User: Here are the two sequences.

Target, a thioredoxin domain-containing protein from Bacteroidota: MKKWIAGVFALGFSLNAMAQTAAELPDTQIKDVNTSKKIAFNEAIEKNKVTVVSFWATWCVPCKKEIKNMREKMPNWKKEVDFNYVTVSIDESRAEGLVRSYAKAQGWDFPYYLDANSDLKRSLNFQTVPYTIIIDKNGKVAYSHAGYEEGGEEEVWNRVKELSK

Starting minibinder, 87 residues: SKEEKKRELRRLFEELKEIFEEEKKKGNPEERKERARKIINRIFELLRELVDDDQKAHVRGGRRRFERTKNIEQVISFLEVMVLYLQ

Backbone model:
Amino acid sequence: MKKWIAGVFALGFSLNAMAQTAAELPDTQIKDVNTSKKIAFNEAIEKNKVTVVSFWATWCVPCKKEIKNMREKMPNWKKEVDFNYVTVSIDESRAEGLVRSYAKAQGWDFPYYLDANSDLKRSLNFQTVPYTIIIDKNGKVAYSHAGYEEGGEEEVWNRVKELSK
Amino acid sequence: SKEEKKRELRRLFEELKEIFEEEKKKGNPEERKERARKIINRIFELLRELVDDDQKAHVRGGRRRFERTKNIEQVISFLEVMVLYLQ
């Protein structure tokens, strides 16, 4: 009888730990570049919808290529799957106006944010850009990819389709 | 004048992009490398004069990144954003 009680207790503890580590997007503060207002990252992500997040910087050539290719293909992709796309710059706070002017000049019609103090980068534990994540309908990071080469956005699209079923 | 400096900035940025495109096709003889360095240096001088005080640290950071990496494509990407901002 005591052996069974101890076994059940240990198993219950393990399940709690796994649930906590698997479940949560960070609540790290980022800045909405259009409004200049701060928002928690997890609150910037729409529930019950797949979201693709591209991390970039003003100096990052492959980041700009990826975002451009995503933007060009999204109108057709969104006819098949209703998903969200957002960008987060890792540039410092002084770059907010620069990020805004660039996004507007590129015709970005999706949300764009700034991780001015690198807190989100640290919370998601990535070192360099380009970095792309896909957040599933349950608010979990289901895919991540470092770097970008021409055509790599098609893998992102395939994962979006899989996660939207 | 400020407008003359903006025109010089845009002209130099276009010339830098032309030099970079030639480098990709033909290699980069020492003359083109030296010309590119002079253009980049002048562009950063113009940027320091043209941006408000709250952006000067960002311009210095971009210059230090170029000095560390020597990556002309990266600095062109950075300068694209700065030129758009100052239009």

Where do they meet?

Model: The target offers a loop bearing T58 and W59, a helical stretch with V61, K64 and K65, and a helical surface from R94 to Q106, including L98 and Y102. The binder covers this site with its third and fourth helices. All structures and binding effects here are computed predictions, with no measurements behind them. Each design is compared with the reference, the best one so far.

User: Is A57G+F78L bad news for binding?

Model: Yes, predicted binding suffers. The binder's position 57 only grazes target R94 either way, and leucine at 78 meets target W59 as phenylalanine does. Binder Q55, however, loses touch with target L98. Glycine may loosen helix 3, but the two mutations can't be separated.

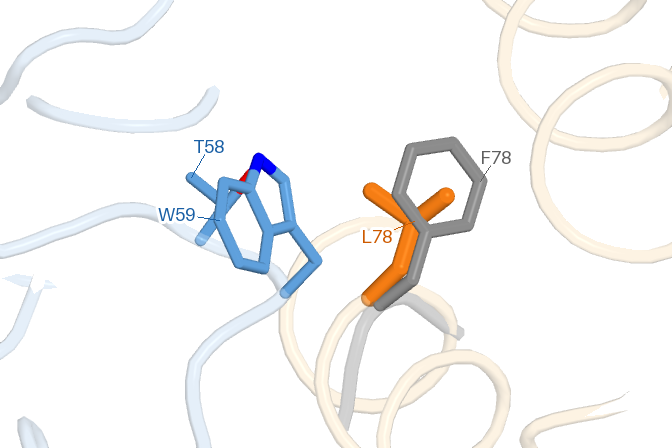
F78L beside target T58 and W59, with the old side chain gray, the new one orange and target residues blue. Here and below, any dashes link polar atoms that lie close in one sampled model; the text follows the consensus of the predictions, so the two can differ.

User: I'm considering ordering D54K+F78I. Does it bind better or worse than the reference?

Model: Worse; modelled binding drops. Binder D54 makes a backbone hydrogen bond with target R94, whereas lysine has no lasting contact, perhaps because the positive charges repel. I78 still touches target W59, and binder H58 gains contact with R94, without making up the loss.

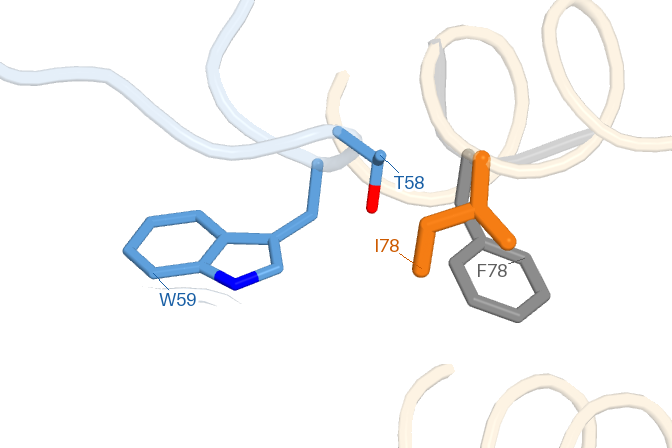
F78I with target T58 and W59.

User: How would you characterise the impact of Q74R on the bound state?

Model: It is predicted to be destabilised. Glutamine and arginine both lie against target W59, so the contacts don't explain the drop.

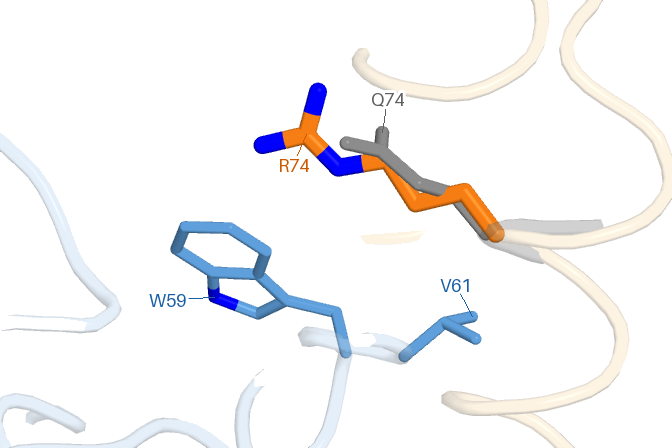
Q74R near target W59 and V61.

User: Should I prioritize F78I+Y85W?

Model: No, predicted binding falls sharply. In the reference, binder F78 touches target W59, and Y85 rests on target G97 and L98. The variant can't be placed reliably, so its contacts are unknown. Tryptophan may be too bulky at 85, though it isn't tested alone.

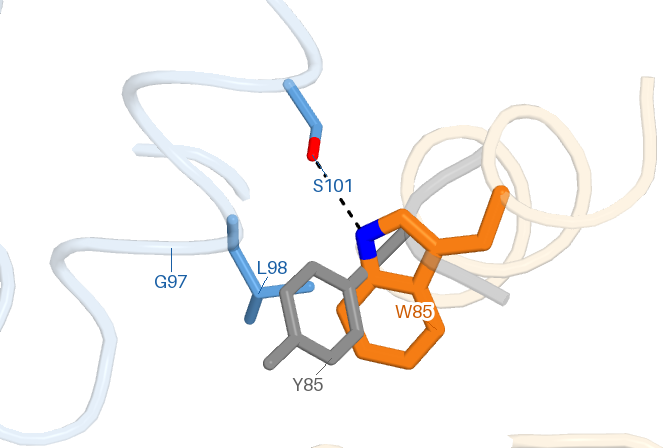
Y85W with target G97, L98 and S101.

User: Is binding better after S77V+E80D?

Model: No, it is computed to be much worse, with no dependable binding geometry. Binder S77 hydrogen-bonds to the target's K64 and T58 backbone, and E80 forms a salt bridge with that lysine. Valine lacks a hydroxyl and aspartate has a shorter reach, so either could disrupt this polar cluster.

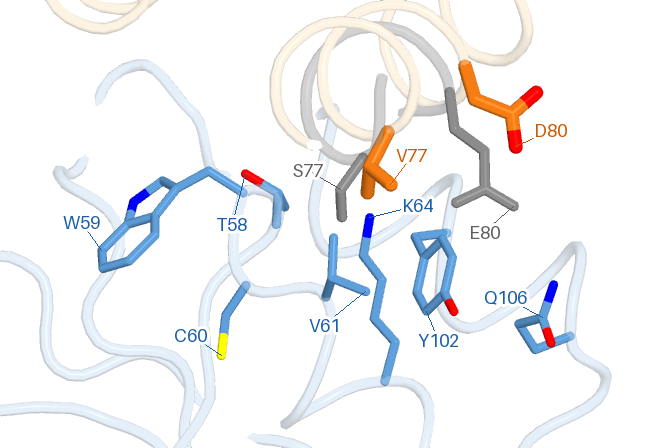
S77V+E80D among target T58, W59, C60, V61, K64, Y102 and Q106.

User: Does F78I+Y85V spell trouble?

Model: Yes, predicted binding suffers badly. I78 keeps target W59, but V85 touches target S101 instead of G97 and L98. The interface rearranges: binder H58 and S77 find new backbone hydrogen bonds, Q55 loses target R94 and L98, and binder R64 comes close to the like-charged R94. Valine may be too short to replace the tyrosine ring.

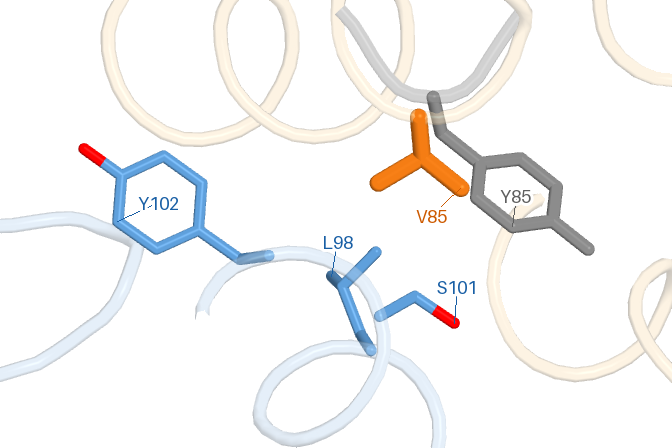
Y85V with target L98, S101 and Y102, the old binder laid onto the new pose.

User: If I order H58Y+Q74W, should I expect better or worse binding?

Model: Far better, by prediction, and this design becomes the reference. Binder Y58 keeps histidine's contact with target L98 and adds a hydrogen bond to target T58. W74 hydrogen-bonds to the target's W59 backbone and leans on V61; its indole suits that spot by combining an NH donor with a broad nonpolar face.

Binder E73 also gains a salt bridge to target K65, while binder R65 and S77 let go of target W59, and S77 loses its bond to target T58. This design alone can't divide the credit between the mutations.

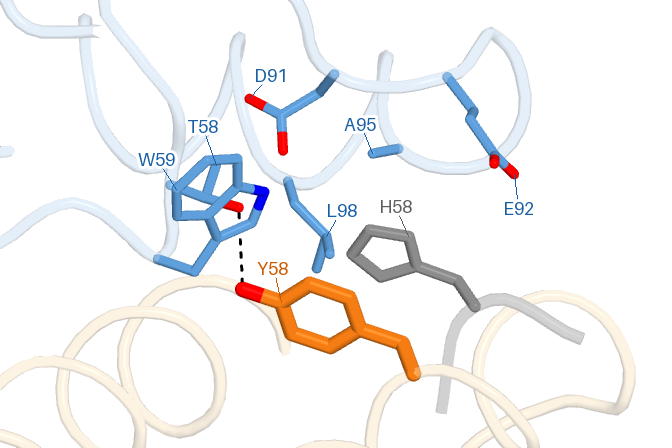
H58Y with target T58, W59, D91, E92, A95 and L98.

User: What does E80K do to the bound state?

Model: The prediction is strong destabilisation, with no trustworthy placement of the binder. In this reference, binder E80 only brushes target Y102 and Q106. Its salt bridge in the starting design shows that target K64 is within reach, though, so charge repulsion is a plausible cause.

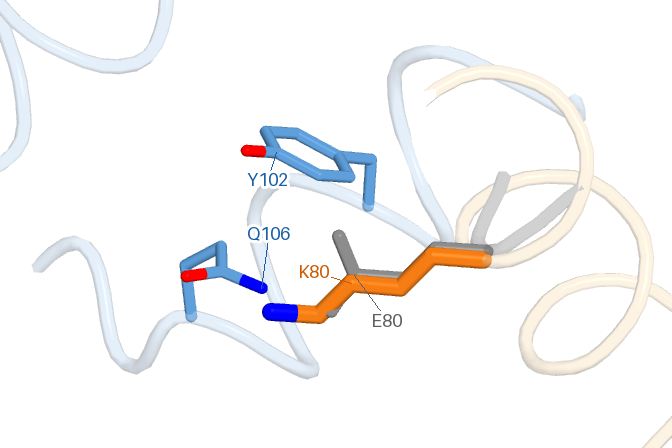
E80K near target Y102 and Q106, the variant laid onto the earlier design's pose.

User: Does W74K deserve priority?

Model: No, expected binding falls steeply. Lysine only skims target W59 and V61, giving up tryptophan's hydrogen bond and close fit, and binder E73 loses its salt bridge to target K65. Contacts gained by binder A57, Y58 and R65 don't compensate. That suggests W74 is an anchor.

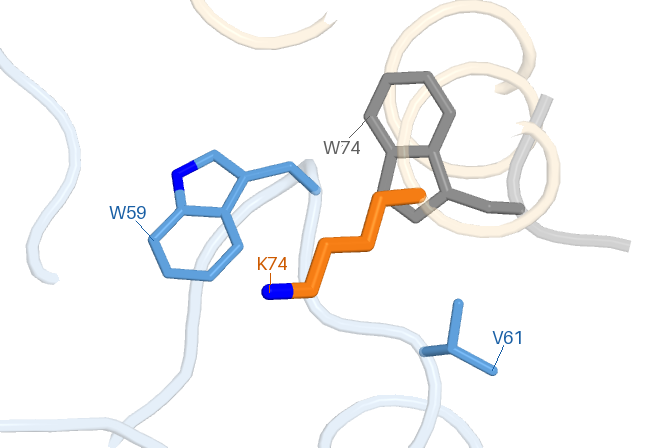
W74K beside target W59 and V61.

User: Is binding better with N41D+Y85R, or not?

Model: It is predicted to be far worse. The binder's position 41, in helix 2, has no stable target contact before or after. R85 still lies on target G97 and L98, and binder E80 regains target K64, but W74 loses its hold on target W59 and V61. The contacts don't reveal which mutation causes that distant change.

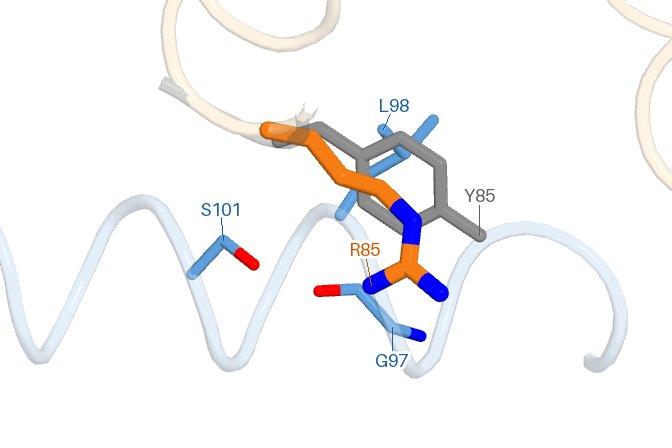
Y85R with target G97, L98 and S101.

User: Is Y58F+F78I bad news?

Model: No, it's neutral in the prediction, so the reference stays. Binder F58 retains target L98 but can't hydrogen-bond to target T58. Position 78 goes from grazing target K64 to resting on W59. Unless the effects cancel, the tyrosine hydroxyl is dispensable and I78 is tolerated, which points toward the partner mutations in earlier F78I designs.

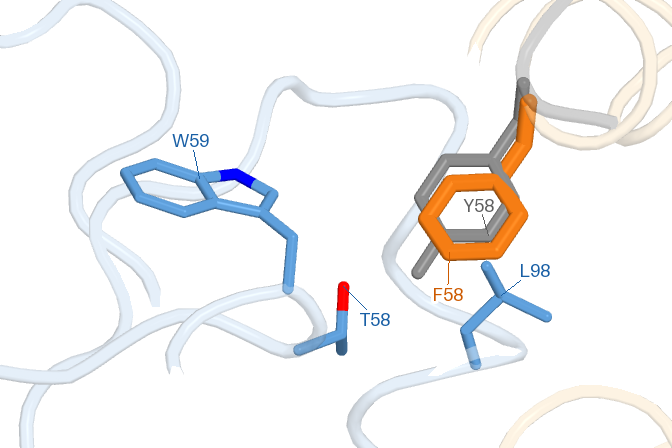
Y58F with target T58, W59 and L98.

User: Before I order L84K, does it bind better or worse?

Model: Much worse, as modelled, and its position on the target becomes uncertain. Binder L84 sits against target Y102 and A105, an aromatic ring and a methyl group. That largely nonpolar patch probably accommodates a charged amine poorly.

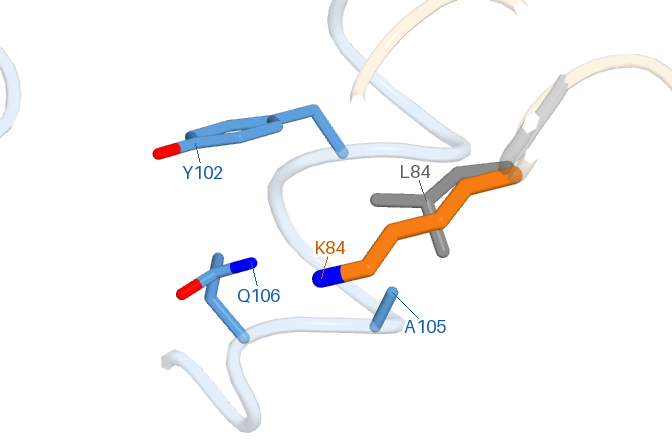
L84K near target Y102, A105 and Q106, the variant laid onto the earlier design's pose.

User: How does W74V affect the bound state?

Model: It is computed to be greatly destabilised. Valine hardly reaches target W59, the backbone hydrogen bond and V61 contact disappear, and binder E73 again loses target K65. Being nonpolar seems insufficient here without tryptophan's size or its donor.

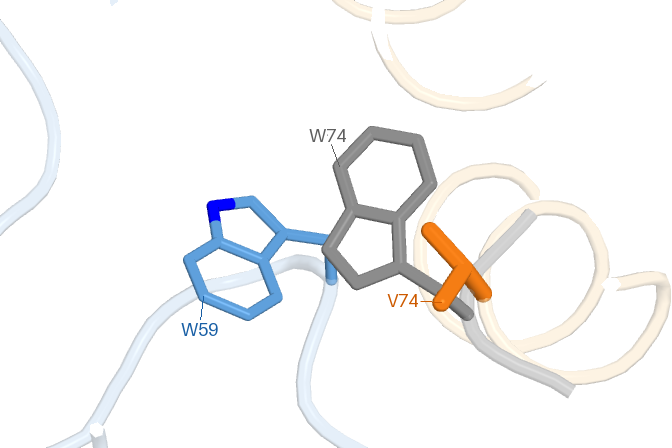
W74V beside target W59, the old binder laid onto the new pose.

User: Should Y58I be high on my list?

Model: Yes, predicted binding rises, and this design is the new reference, carrying I58 and W74. Isoleucine gives up the hydrogen bond to target T58 but nestles against target R94 and A95 as well as L98. Binder Y85 also picks up target S101. A compact, branched side chain appears to fit this spot better than a ring.

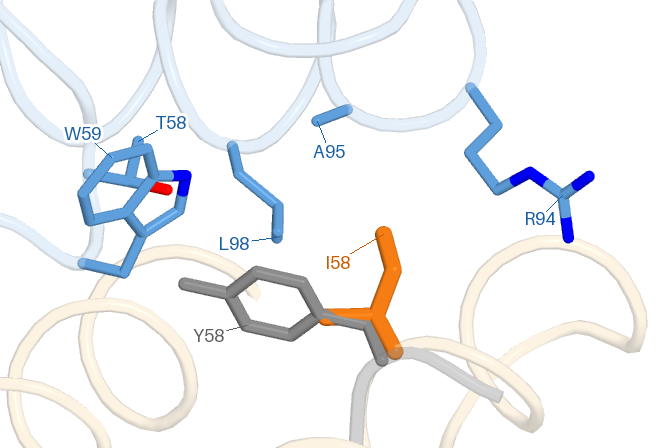
Y58I with target T58, W59, R94, A95 and L98.

User: Is binding better after F44K+I58Y?

Model: No, the prediction is far worse. Binder Y58 recovers the bond to target T58 but loses target R94 and A95. W74 now lies against target W59 and C60 without its backbone hydrogen bond. Position 44 makes no lasting target contact, yet the drop exceeds what undoing Y58I would suggest, so F44K may disturb the binder's own fold.

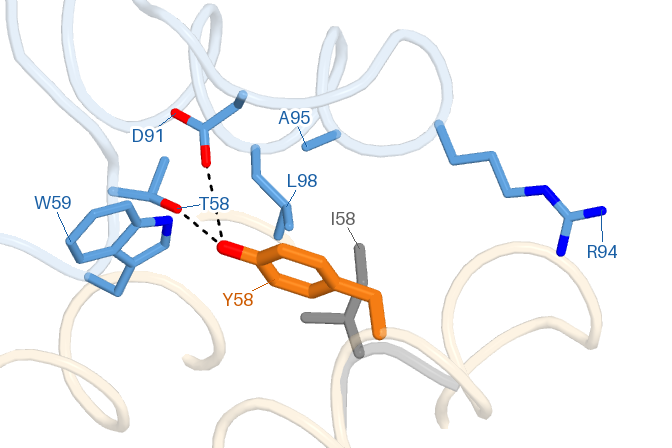
I58Y with target T58, W59, D91, R94, A95 and L98.

User: Does D54G+L84A hurt?

Model: Yes, predicted binding suffers heavily, and no convincing complex emerges. Binder D54 only brushes target R94 in this reference, while L84 covers target Y102 and A105. Alanine would leave much of that patch bare, and glycine could weaken helix 3; either may contribute.

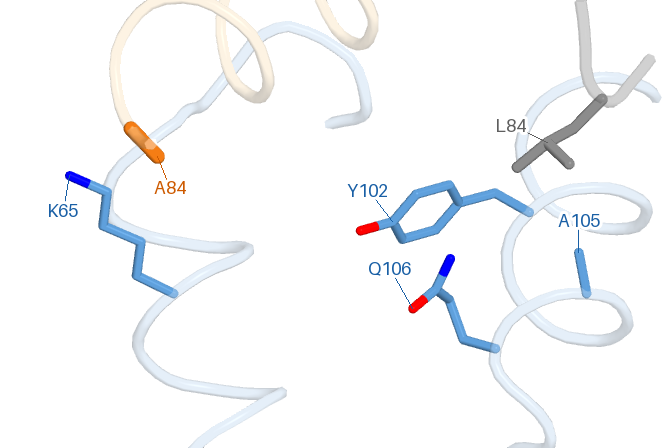
L84A near target K65, Y102, A105 and Q106, the variant laid onto the earlier design's pose.

User: Would ordering W74R get me a better or worse binder?

Model: A much worse one, according to the prediction. Arginine lies along target W59 but loses the backbone hydrogen bond and the V61 contact. Small gains at binder I58, R65 and S77 don't offset that. Arginine has both length and donors, so the indole's rigid shape probably matters too.

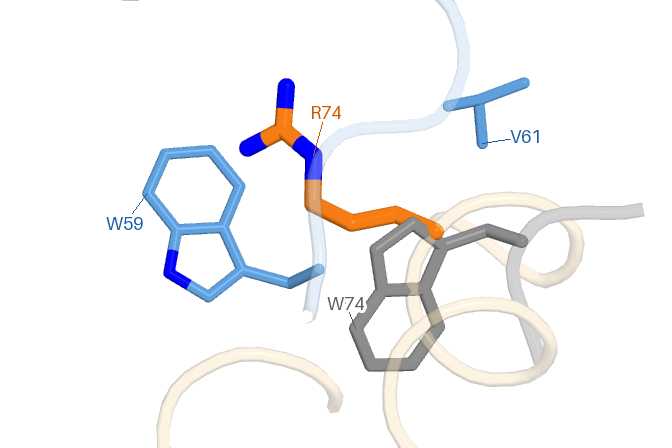
W74R near target W59 and V61.

User: How would you describe the effect of V81A on the bound state?

Model: It is destabilised in the model. Binder V81 bridges target T58, L98 and Y102, while alanine reaches only T58, probably leaving a gap. Binder W74 also slips off target V61, and added contacts with target W59 and K64 don't make up for it.

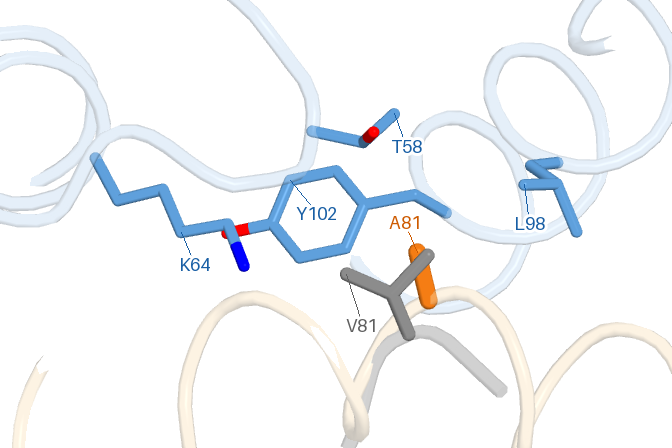
V81A among target T58, K64, L98 and Y102.

User: Which design is best overall?

Model: The one carrying H58I+Q74W relative to the start. It is predicted to bind far better than the starting design, with a confidently modelled interface.

Its sequence: SKEEKKRELRRLFEELKEIFEEEKKKGNPEERKERARKIINRIFELLRELVDDDQKAIVRGGRRRFERTKNIEWVISFLEVMVLYLQ

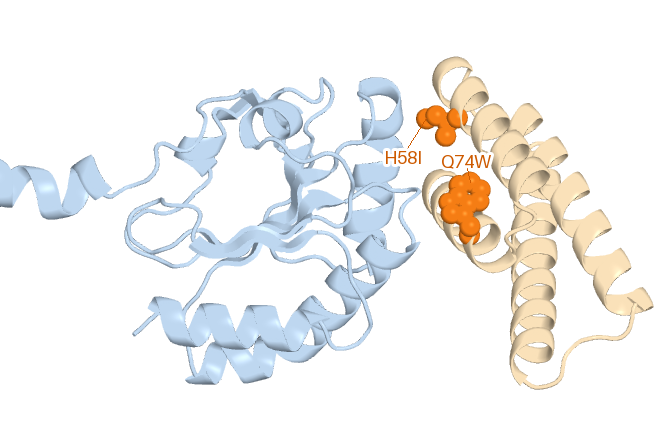
The final complex, with the target pale blue, the binder pale orange and side chains differing from the start as orange spheres.

User: So what does this target want from a binder?

Model: The predictions favor tryptophan at binder position 74, bonded to the target's W59 backbone and lying against V61; lysine, arginine and valine are poor substitutes. At 58 they favor isoleucine, fitted against target R94, A95 and L98, over a tyrosine that hydrogen-bonds to target T58.

They also favor a nonpolar face on helix 4, with V81 spanning target T58, L98 and Y102, and L84 covering Y102 and A105. Y85, over target G97, L98 and S101, looks worth keeping, although its replacements all come paired with other mutations. Position 78 appears more forgiving. Binder M82 and Q55 also touch target L98, and Q55 bonds to the R94 backbone, but neither is varied.

Toward the target's K64 and K65, the best model uses a hydrogen-bonding S77 and an acidic E73, though neither is tested alone. The predictions argue against lysine at binder 80 or 84 and against shrinking 81. More tentatively, they discourage glycine in helix 3 and a charge in place of F44, where the binder's own structure may be at stake.